# Substitutions in a nanobody against an L7Ae-family protein

The target was the ribosomal protein L7Ae/L30e/S12e/Gadd45 domain-containing protein from a Clostridiales bacterium.

Target sequence: MNDQKVKGMIGLAVRARQAAAGSDACRILIRSGECGVLLIDSGTADNTRKKAEEMCERTGTPRRILPEGLIEAATGKSNMILGIRKGSFAEQILKESMNEE

Starting nanobody, numbered sequentially along the chain: EVQLVESGGGLVQPGGSLRLSCAASGSIFGIYFMAWYRQAPGKGRELVAGIFSNGATYYADSVKGRFTISRDNAKNTLYLQMNSLRPEDTAVYYCAFESFGSEGGGNKEYWGQGTLVTVSS

The two are predicted to dock like this:
């Protein structure tokens, strides 16, 4: 994963109003079927992360665990979870955040 | 310092067309996203259309099917073809390029001065 490119793309998504920040906004976005990817800071509390992951699994929403601090660096906010609307930004973030296994 | 220069704005009747151009005054390393934004009077700046370095595009819902973004990589020029223009498309249109930051820096943004598009009702 290229952290700098992913950070840049998250920032662009925020400026384009393609992002929902925080657990409640992300839940709404996922339930509407409009979430293209859910981004989760690796430092997120276990309970919060498990709830988000369960919702993603139930709905088939892609998710990514990102390095600690990357989302905050990209958004300027302390939110640990960020949802990206379906579309080009979510697709590009998915591509650039994929790790080789 | 590299500057972006927009051109092609003007006054047009509803239903008309305009083609905006954006050229960089020099080379910019690491461009990954090029876009057009617009700002109508009393409103915030919004992303209208964008193109990633791999060719993938984005369009705001309000312009889908009417606007086409394109790039000439050899000339480092960005275009916006605007068809079926409406009064609500009236705004100052800005060209913006996003590049990777230098080592240890954040991403860099390059912005043009803007070109006015007026669609008279």
């Amino acid at each position: 994963m290229n952290d700098q490119k992913v950070k840049g793309m998250i920032g662009l998504a925020v400026r384009a109003r393609q992002a929902a920040a925080g657990s409640d906004a992300c839940r709404i976005l996922i339930r509407s079927g409009e979430c293209g990817v859910l981004l989760i800071d690796s430092g997120t509390a276990d309970n919060t992360r498990k709830k988000a992951e369960e919702m993603c699994e139930r709905t088939g929403t892609p998710r990514r665990i990102l390095p600690e601090g990357l989302i905050e660096a990209a958004t300027g906010k302390s939110n640990m979870i960020l949802g990206i609307r379906k579309g080009s930004f979510a697709e590009q973030i998915l591509k650039e955040s994929m790790n080789e296994e | 310092e590299v500057q972006l220069v927009e051109s092609g704005g003007g006054l047009v009747q509803p239903g008309g067309s305009l083609r905006l151009s954006c050229a960089a005054s020099g080379s910019i390393f690491g461009i990954y996203f090029m876009a057009w934004y617009r700002q109508a009077p009393g409103k915030g700046r919004e992303l209208v259309a964008g193109i990633f370095s791999n060719g993938a595009t984005y369009y705001a819902d309000s312009v889908k099917g009417r606007f086409t973004i394109s790039r000439d990589n050899a000339k480092n020029t960005l275009y916006l073809q605007m068809n079926s223009l409406r009064p609500e498309d009236t705004a100052v249109y800005y060209c913006a390029f996003e590049s990777f930051g230098s080592e240890g820096g954040g991403n860099k943004e390059y912005w043009g001065q803007g070109t006015l598009v007026t669609v008279s009702s």

All structures here were modeled, so every effect on binding is a prediction rather than a measurement.

## CDR2 and accompanying loop positions

The first step was N54I in the binder's CDR2, where N54 had hydrogen-bonded to target Q92. The variant was predicted to bind far less avidly than the parent sequence (the best design so far) and was dropped. It had no reliable placement on the target. Isoleucine cannot make that hydrogen bond, and its branched bulk may also have fitted poorly.

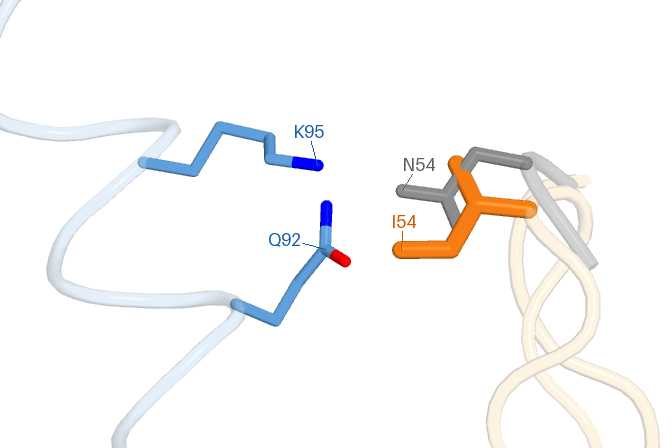
N54I beside target Q92 and K95, with the old side chain gray, the new one orange and target residues blue. The close-ups each come from a single predicted structure, whose polar contacts are dashed; a bond that most other predictions lack is treated as absent in the text.

Step 2 combined Y58I and E109Q. Binder Y58 had rested against target F89, while E109 in CDR3 formed a salt bridge with target R15. The pair was flagged as probably much looser in the model, and the parent sequence stayed. No dependable complex emerged. Losing the ring, the charge or both could have been responsible.

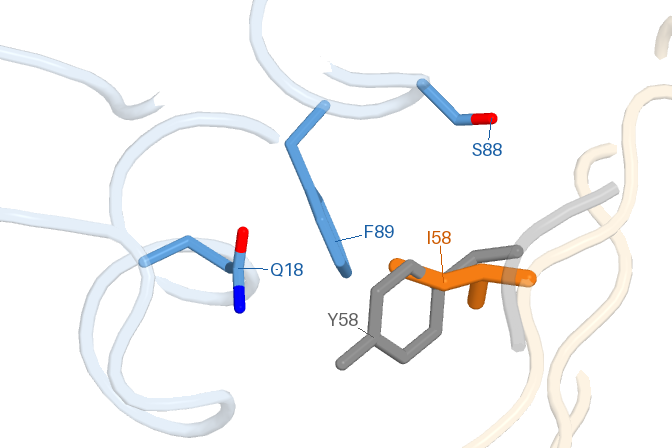
Y58I with target Q18, S88 and F89.

Step 3 paired F52P with G105L. Binder F52 had lain against target S88, F89 and Q92, while G105 only grazed target Q4. Predicted binding went sharply downward, and neither substitution was kept. The binding geometry was uncertain. Proline removes the ring and constrains the backbone, a plausible cause, although this step did not separate it from G105L.

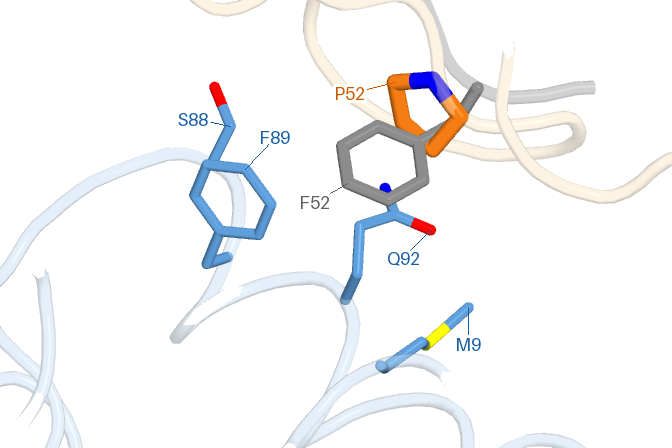
F52P laid onto the earlier design's pose, with target M9, S88, F89 and Q92.

Step 4 introduced Y58F and K108Y. Binder Y58 had contacted target F89, and K108 had no consistent partner. Given these substitutions, the variant was expected to surpass the parent sequence in binding, and both were carried forward. F58 touched target A16 and Q18 as well as F89, while Y108 made no lasting contact. Removing the hydroxyl may have let ring 58 settle better, but neither substitution was tested alone.

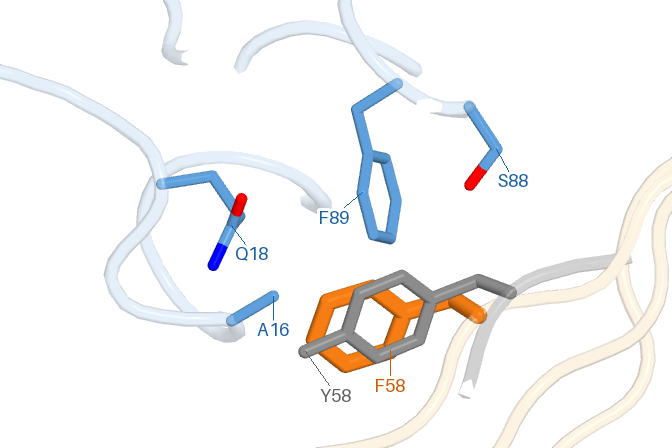
Y58F among target A16, Q18, S88 and F89.

## CDR1 and CDR3 around target L12

Step 5 made Y32F and T57Y. In this parent sequence, binder Y32 leaned on target M9, and the backbone of T57 hydrogen-bonded to target S88. The pair seemed to disfavor complex formation in the model and was discarded. Y57 kept the backbone bond, and F32 touched target G8, M9 and L12, so the contacts did not explain the decline.

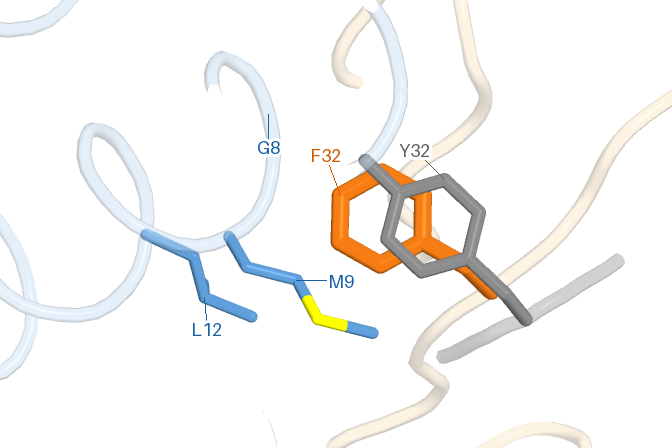
Y32F with target G8, M9 and L12.

Step 6 was E98F in CDR3. The glutamate had lain against target L12 and formed a salt bridge with target R15. The variant was predicted to bind far more avidly and became the parent sequence. F98 kept the L12 contact without the salt bridge. Elsewhere, binder Y32 gained contact with target G8, and binder N107 gained a hydrogen bond to target Q4. A broad nonpolar ring probably suited the leucine better than a carboxylate, which is costly to remove from water.

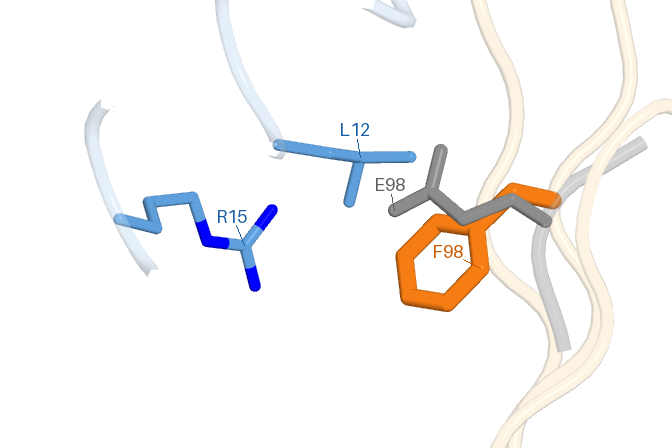
E98F beside target L12 and R15.

Step 7 changed CDR1 with Y32L and F33I. Binder Y32 had covered target K5, G8, M9 and L12, and F33 had touched target L12 and F89. The prediction flagged this variant as probably far looser than the parent sequence, and it was set aside. It could not be placed with confidence. Both replacements were hydrophobic, suggesting that ring shape or size mattered at one or both positions.

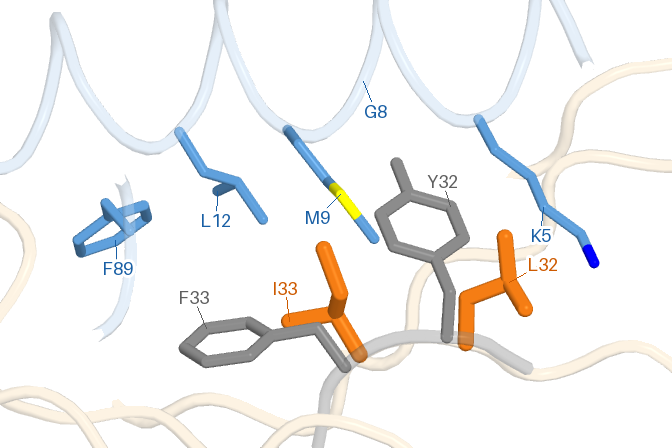
Y32L and F33I with target K5, G8, M9, L12 and F89.

Step 8 tested F33Q alone, replacing the ring that met target L12 and F89. The direction of predicted binding was steeply downward, so F33 stayed. The model gave no trustworthy arrangement of the two proteins. A flexible, polar amide was probably a poor partner for those nonpolar side chains.

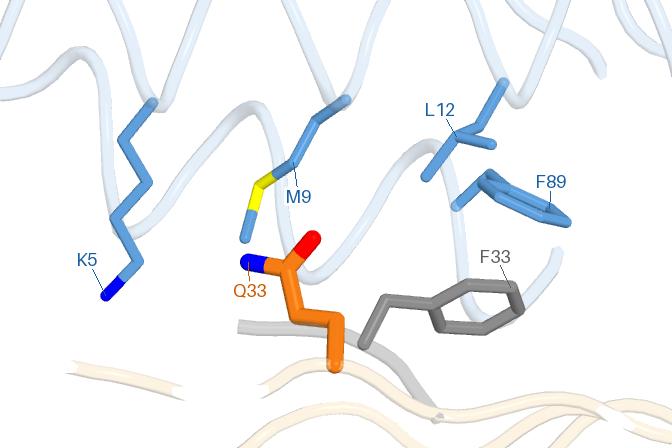
F33Q laid onto the earlier design's pose, with target K5, M9, L12 and F89.

Step 9 was F98L, at the CDR3 ring resting on target L12. With leucine there, the variant was expected to fall far short of the parent sequence in binding, and F98 was retained. L98 still touched L12, but binder N107 lost a hydrogen bond to target Q4. Hydrophobicity alone apparently was not enough, and the larger, flatter ring may have helped position the loop.

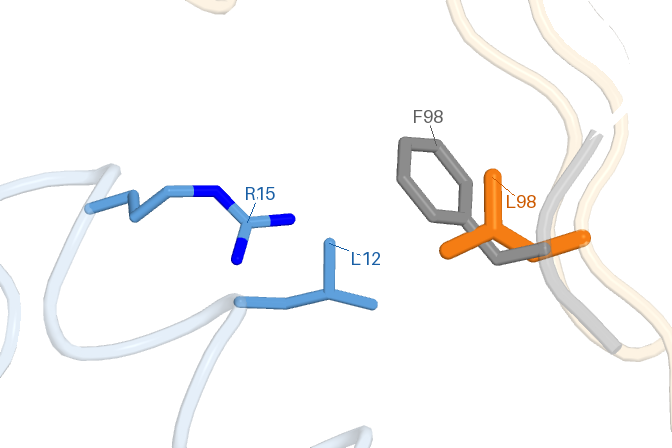
F98L beside target L12 and R15.

Step 10 combined the reversions F58Y and F98E. Binder F58 had contacted target Q18 and F89, and F98 had contacted target L12. Relative to the parent sequence, the pair was computed to strongly disfavor complex formation and was rejected.

Y58 touched only F89, while E98 kept L12 and restored the salt bridge with target R15. The binder shifted: its Y32 left target M9, its F52 left target S88, and its N107 lost the bond to the backbone of target Q4. The salt bridge apparently could not make up for the disturbed fit.

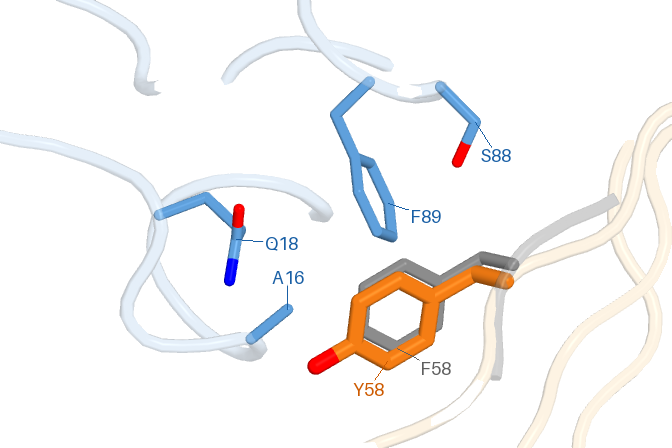
F58Y among target A16, Q18, S88 and F89.

## Polar contacts at target Q4 and Q92

Step 11 was N107D. Binder N107 had hydrogen-bonded to the backbone and side chain of target Q4. The variant was predicted to bind less avidly than the parent sequence and was not kept. D107 formed a salt bridge with target K7 instead. Unlike asparagine, a charged aspartate side chain cannot donate hydrogen bonds, and the new ion pair probably did not repay the loss.

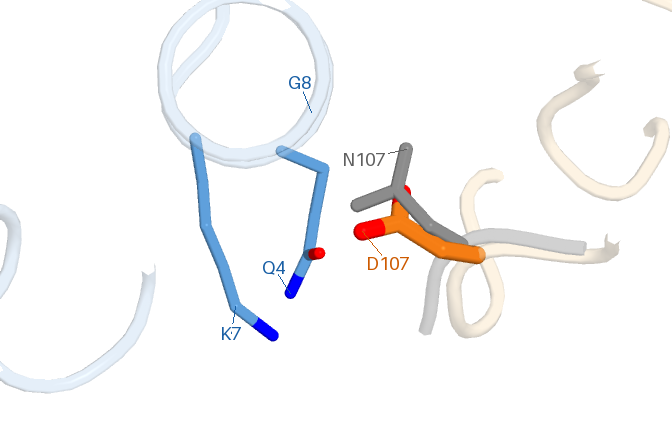
N107D with target Q4, K7 and G8.

Step 12 made N54S, at the CDR2 residue hydrogen-bonded to target Q92. This one was flagged as probably tighter in the model, and it became the parent sequence. S54 preserved the hydrogen bond, and binder A56 now nestled against Q92 too. Together with N54I, this suggested that the site suited a small polar residue that let the loop approach closely.

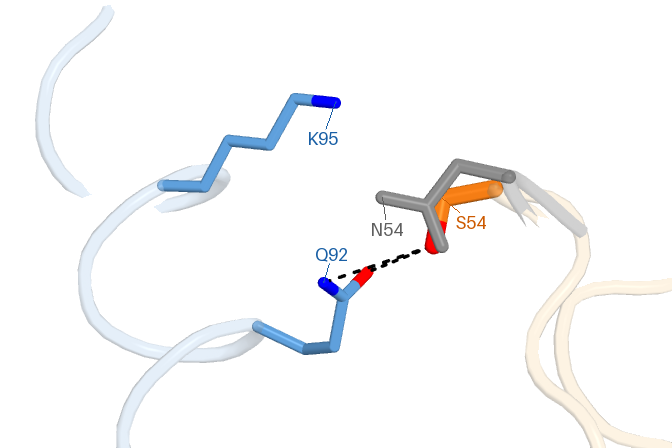
N54S beside target Q92 and K95.

Step 13 was G106Q, at a CDR3 glycine that only brushed target Q4. Predicted binding moved in neither direction to any clear degree, and the parent sequence stayed. Q106 remained just as marginal, while binder N107 traded a hydrogen bond to Q4 for simple packing. The added side chain probably pointed mostly into solvent.

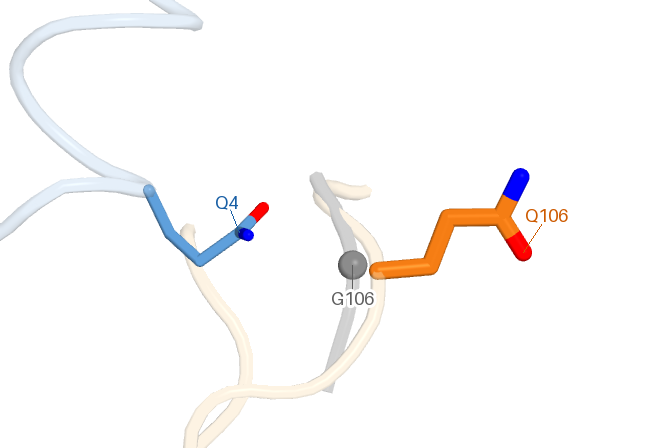
G106Q near target Q4.

## Loop positions facing the target helices

Step 14 was F52A. The binder's ring had spanned target M9, S88, F89 and Q92. Given alanine, the variant was expected to fall far below the parent sequence in binding, and it was dropped. The nanobody adopted a different pose, with A52 against target S32. F52 had probably helped anchor it by bridging two target helices, a span too wide for a methyl group.

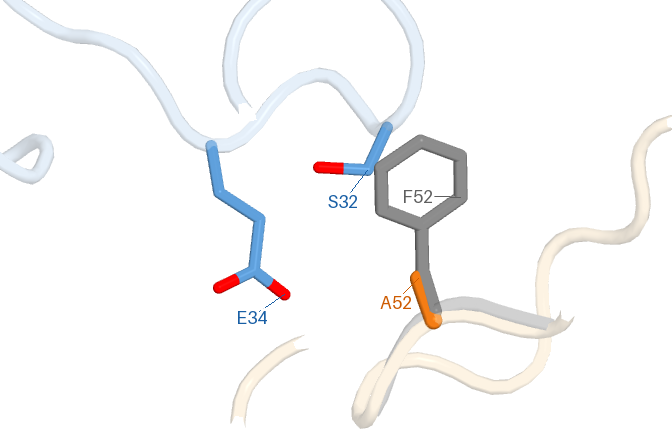
F52A with the old binder laid onto the new pose, beside target S32 and E34.

Step 15 paired Y32N with F100Y. Binder Y32 had covered target K5, G8, M9 and L12, and F100 had touched target N2 and K5. In the model, the pair seemed to heavily disfavor complex formation, and neither was kept.

N32 retained only K5, while Y100 lay against target K5, G8 and L12. Binder F52 lost target M9, binder A56 lost target Q92, and binder N107 lost its bond to the backbone of target Q4. Y100 may have partly filled the space vacated by Y32, but the two effects could not be separated.

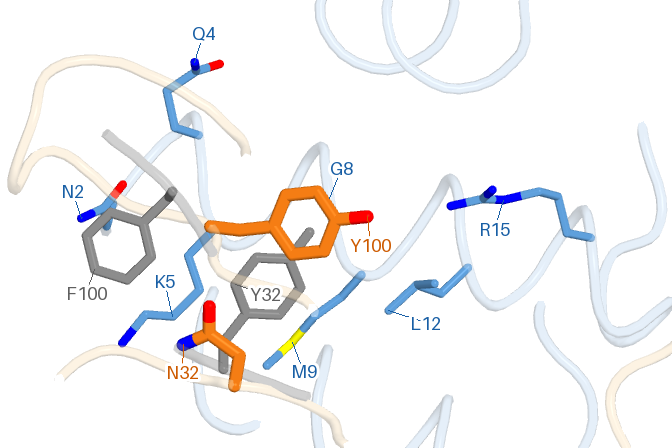
F100Y and Y32N with target N2, Q4, K5, G8, M9, L12 and R15.

Step 16 was G105Q, at another binder glycine that skimmed target Q4. The variant was predicted to bind about as well as the parent sequence, which was retained. Q105 hardly reached Q4 either, and binder N107 lost a hydrogen bond to it. As with G106Q, the position was probably too peripheral to matter much, and that bond alone seemed dispensable.

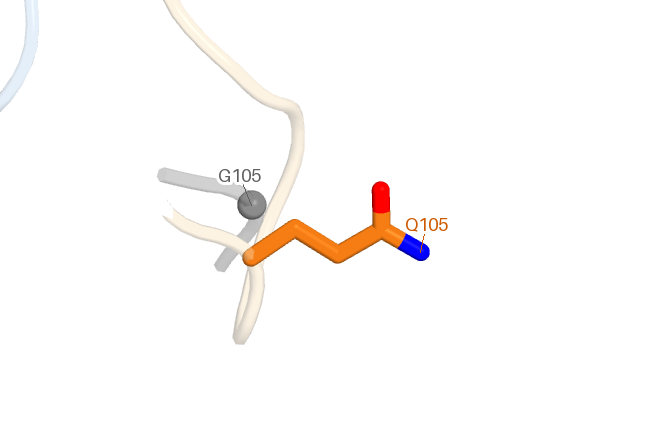
G105Q, with no target residue close enough to be drawn.

Step 17 was Y32P, replacing the CDR1 ring that lay along target K5, G8, M9 and L12. Predicted binding headed far downward, and Y32 stayed. P32 scarcely reached M9. Binder F100 left target N2 and picked up G8, M9 and L12, while binder A56 lost target Q92. Target G8, having no side chain, probably left a flat patch that suited a ring, and proline may also have distorted the loop.

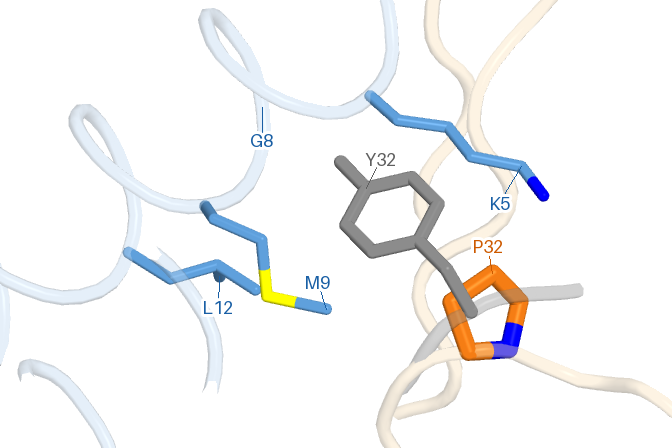
Y32P with target K5, G8, M9 and L12.

## The interface as a whole

The best design carried N54S, Y58F, E98F and K108Y. It was predicted to bind far better than the starting nanobody, with a confidently modeled interface.

Final sequence: EVQLVESGGGLVQPGGSLRLSCAASGSIFGIYFMAWYRQAPGKGRELVAGIFSSGATFYADSVKGRFTISRDNAKNTLYLQMNSLRPEDTAVYYCAFFSFGSEGGGNYEYWGQGTLVTVSS

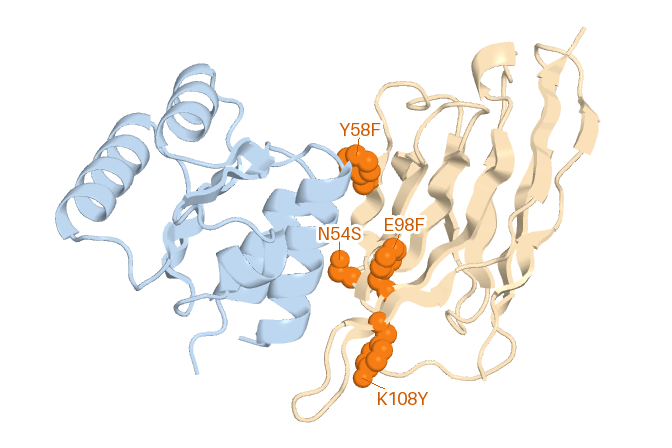
The whole final complex, with the target pale blue, the binder pale orange and side chains that differ from the start as orange spheres.

The predictions favored aromatic coverage of the target's helical surface around G8, M9, L12 and F89. Binder Y32, F33, F52 and F98 carried that interface, and a single non-aromatic replacement at each sharply lowered predicted binding. Binder F58, F100 and framework L47 added packing, although their individual contributions were not isolated.

Around that core, the predictions favored a small hydrogen-bonding residue at binder position 54 for target Q92, and a neutral amide at 107 for target Q4. The best design also kept binder T57's backbone bond to target S88 and binder E109's salt bridge to target R15. Binder positions 105 and 106 each tolerated glutamine without benefit.

The models argued against shrinking the core rings, replacing them with polar residues or proline, and putting isoleucine at 54. They also disfavored acidic residues at 98 and 107, even though each formed a salt bridge with the target.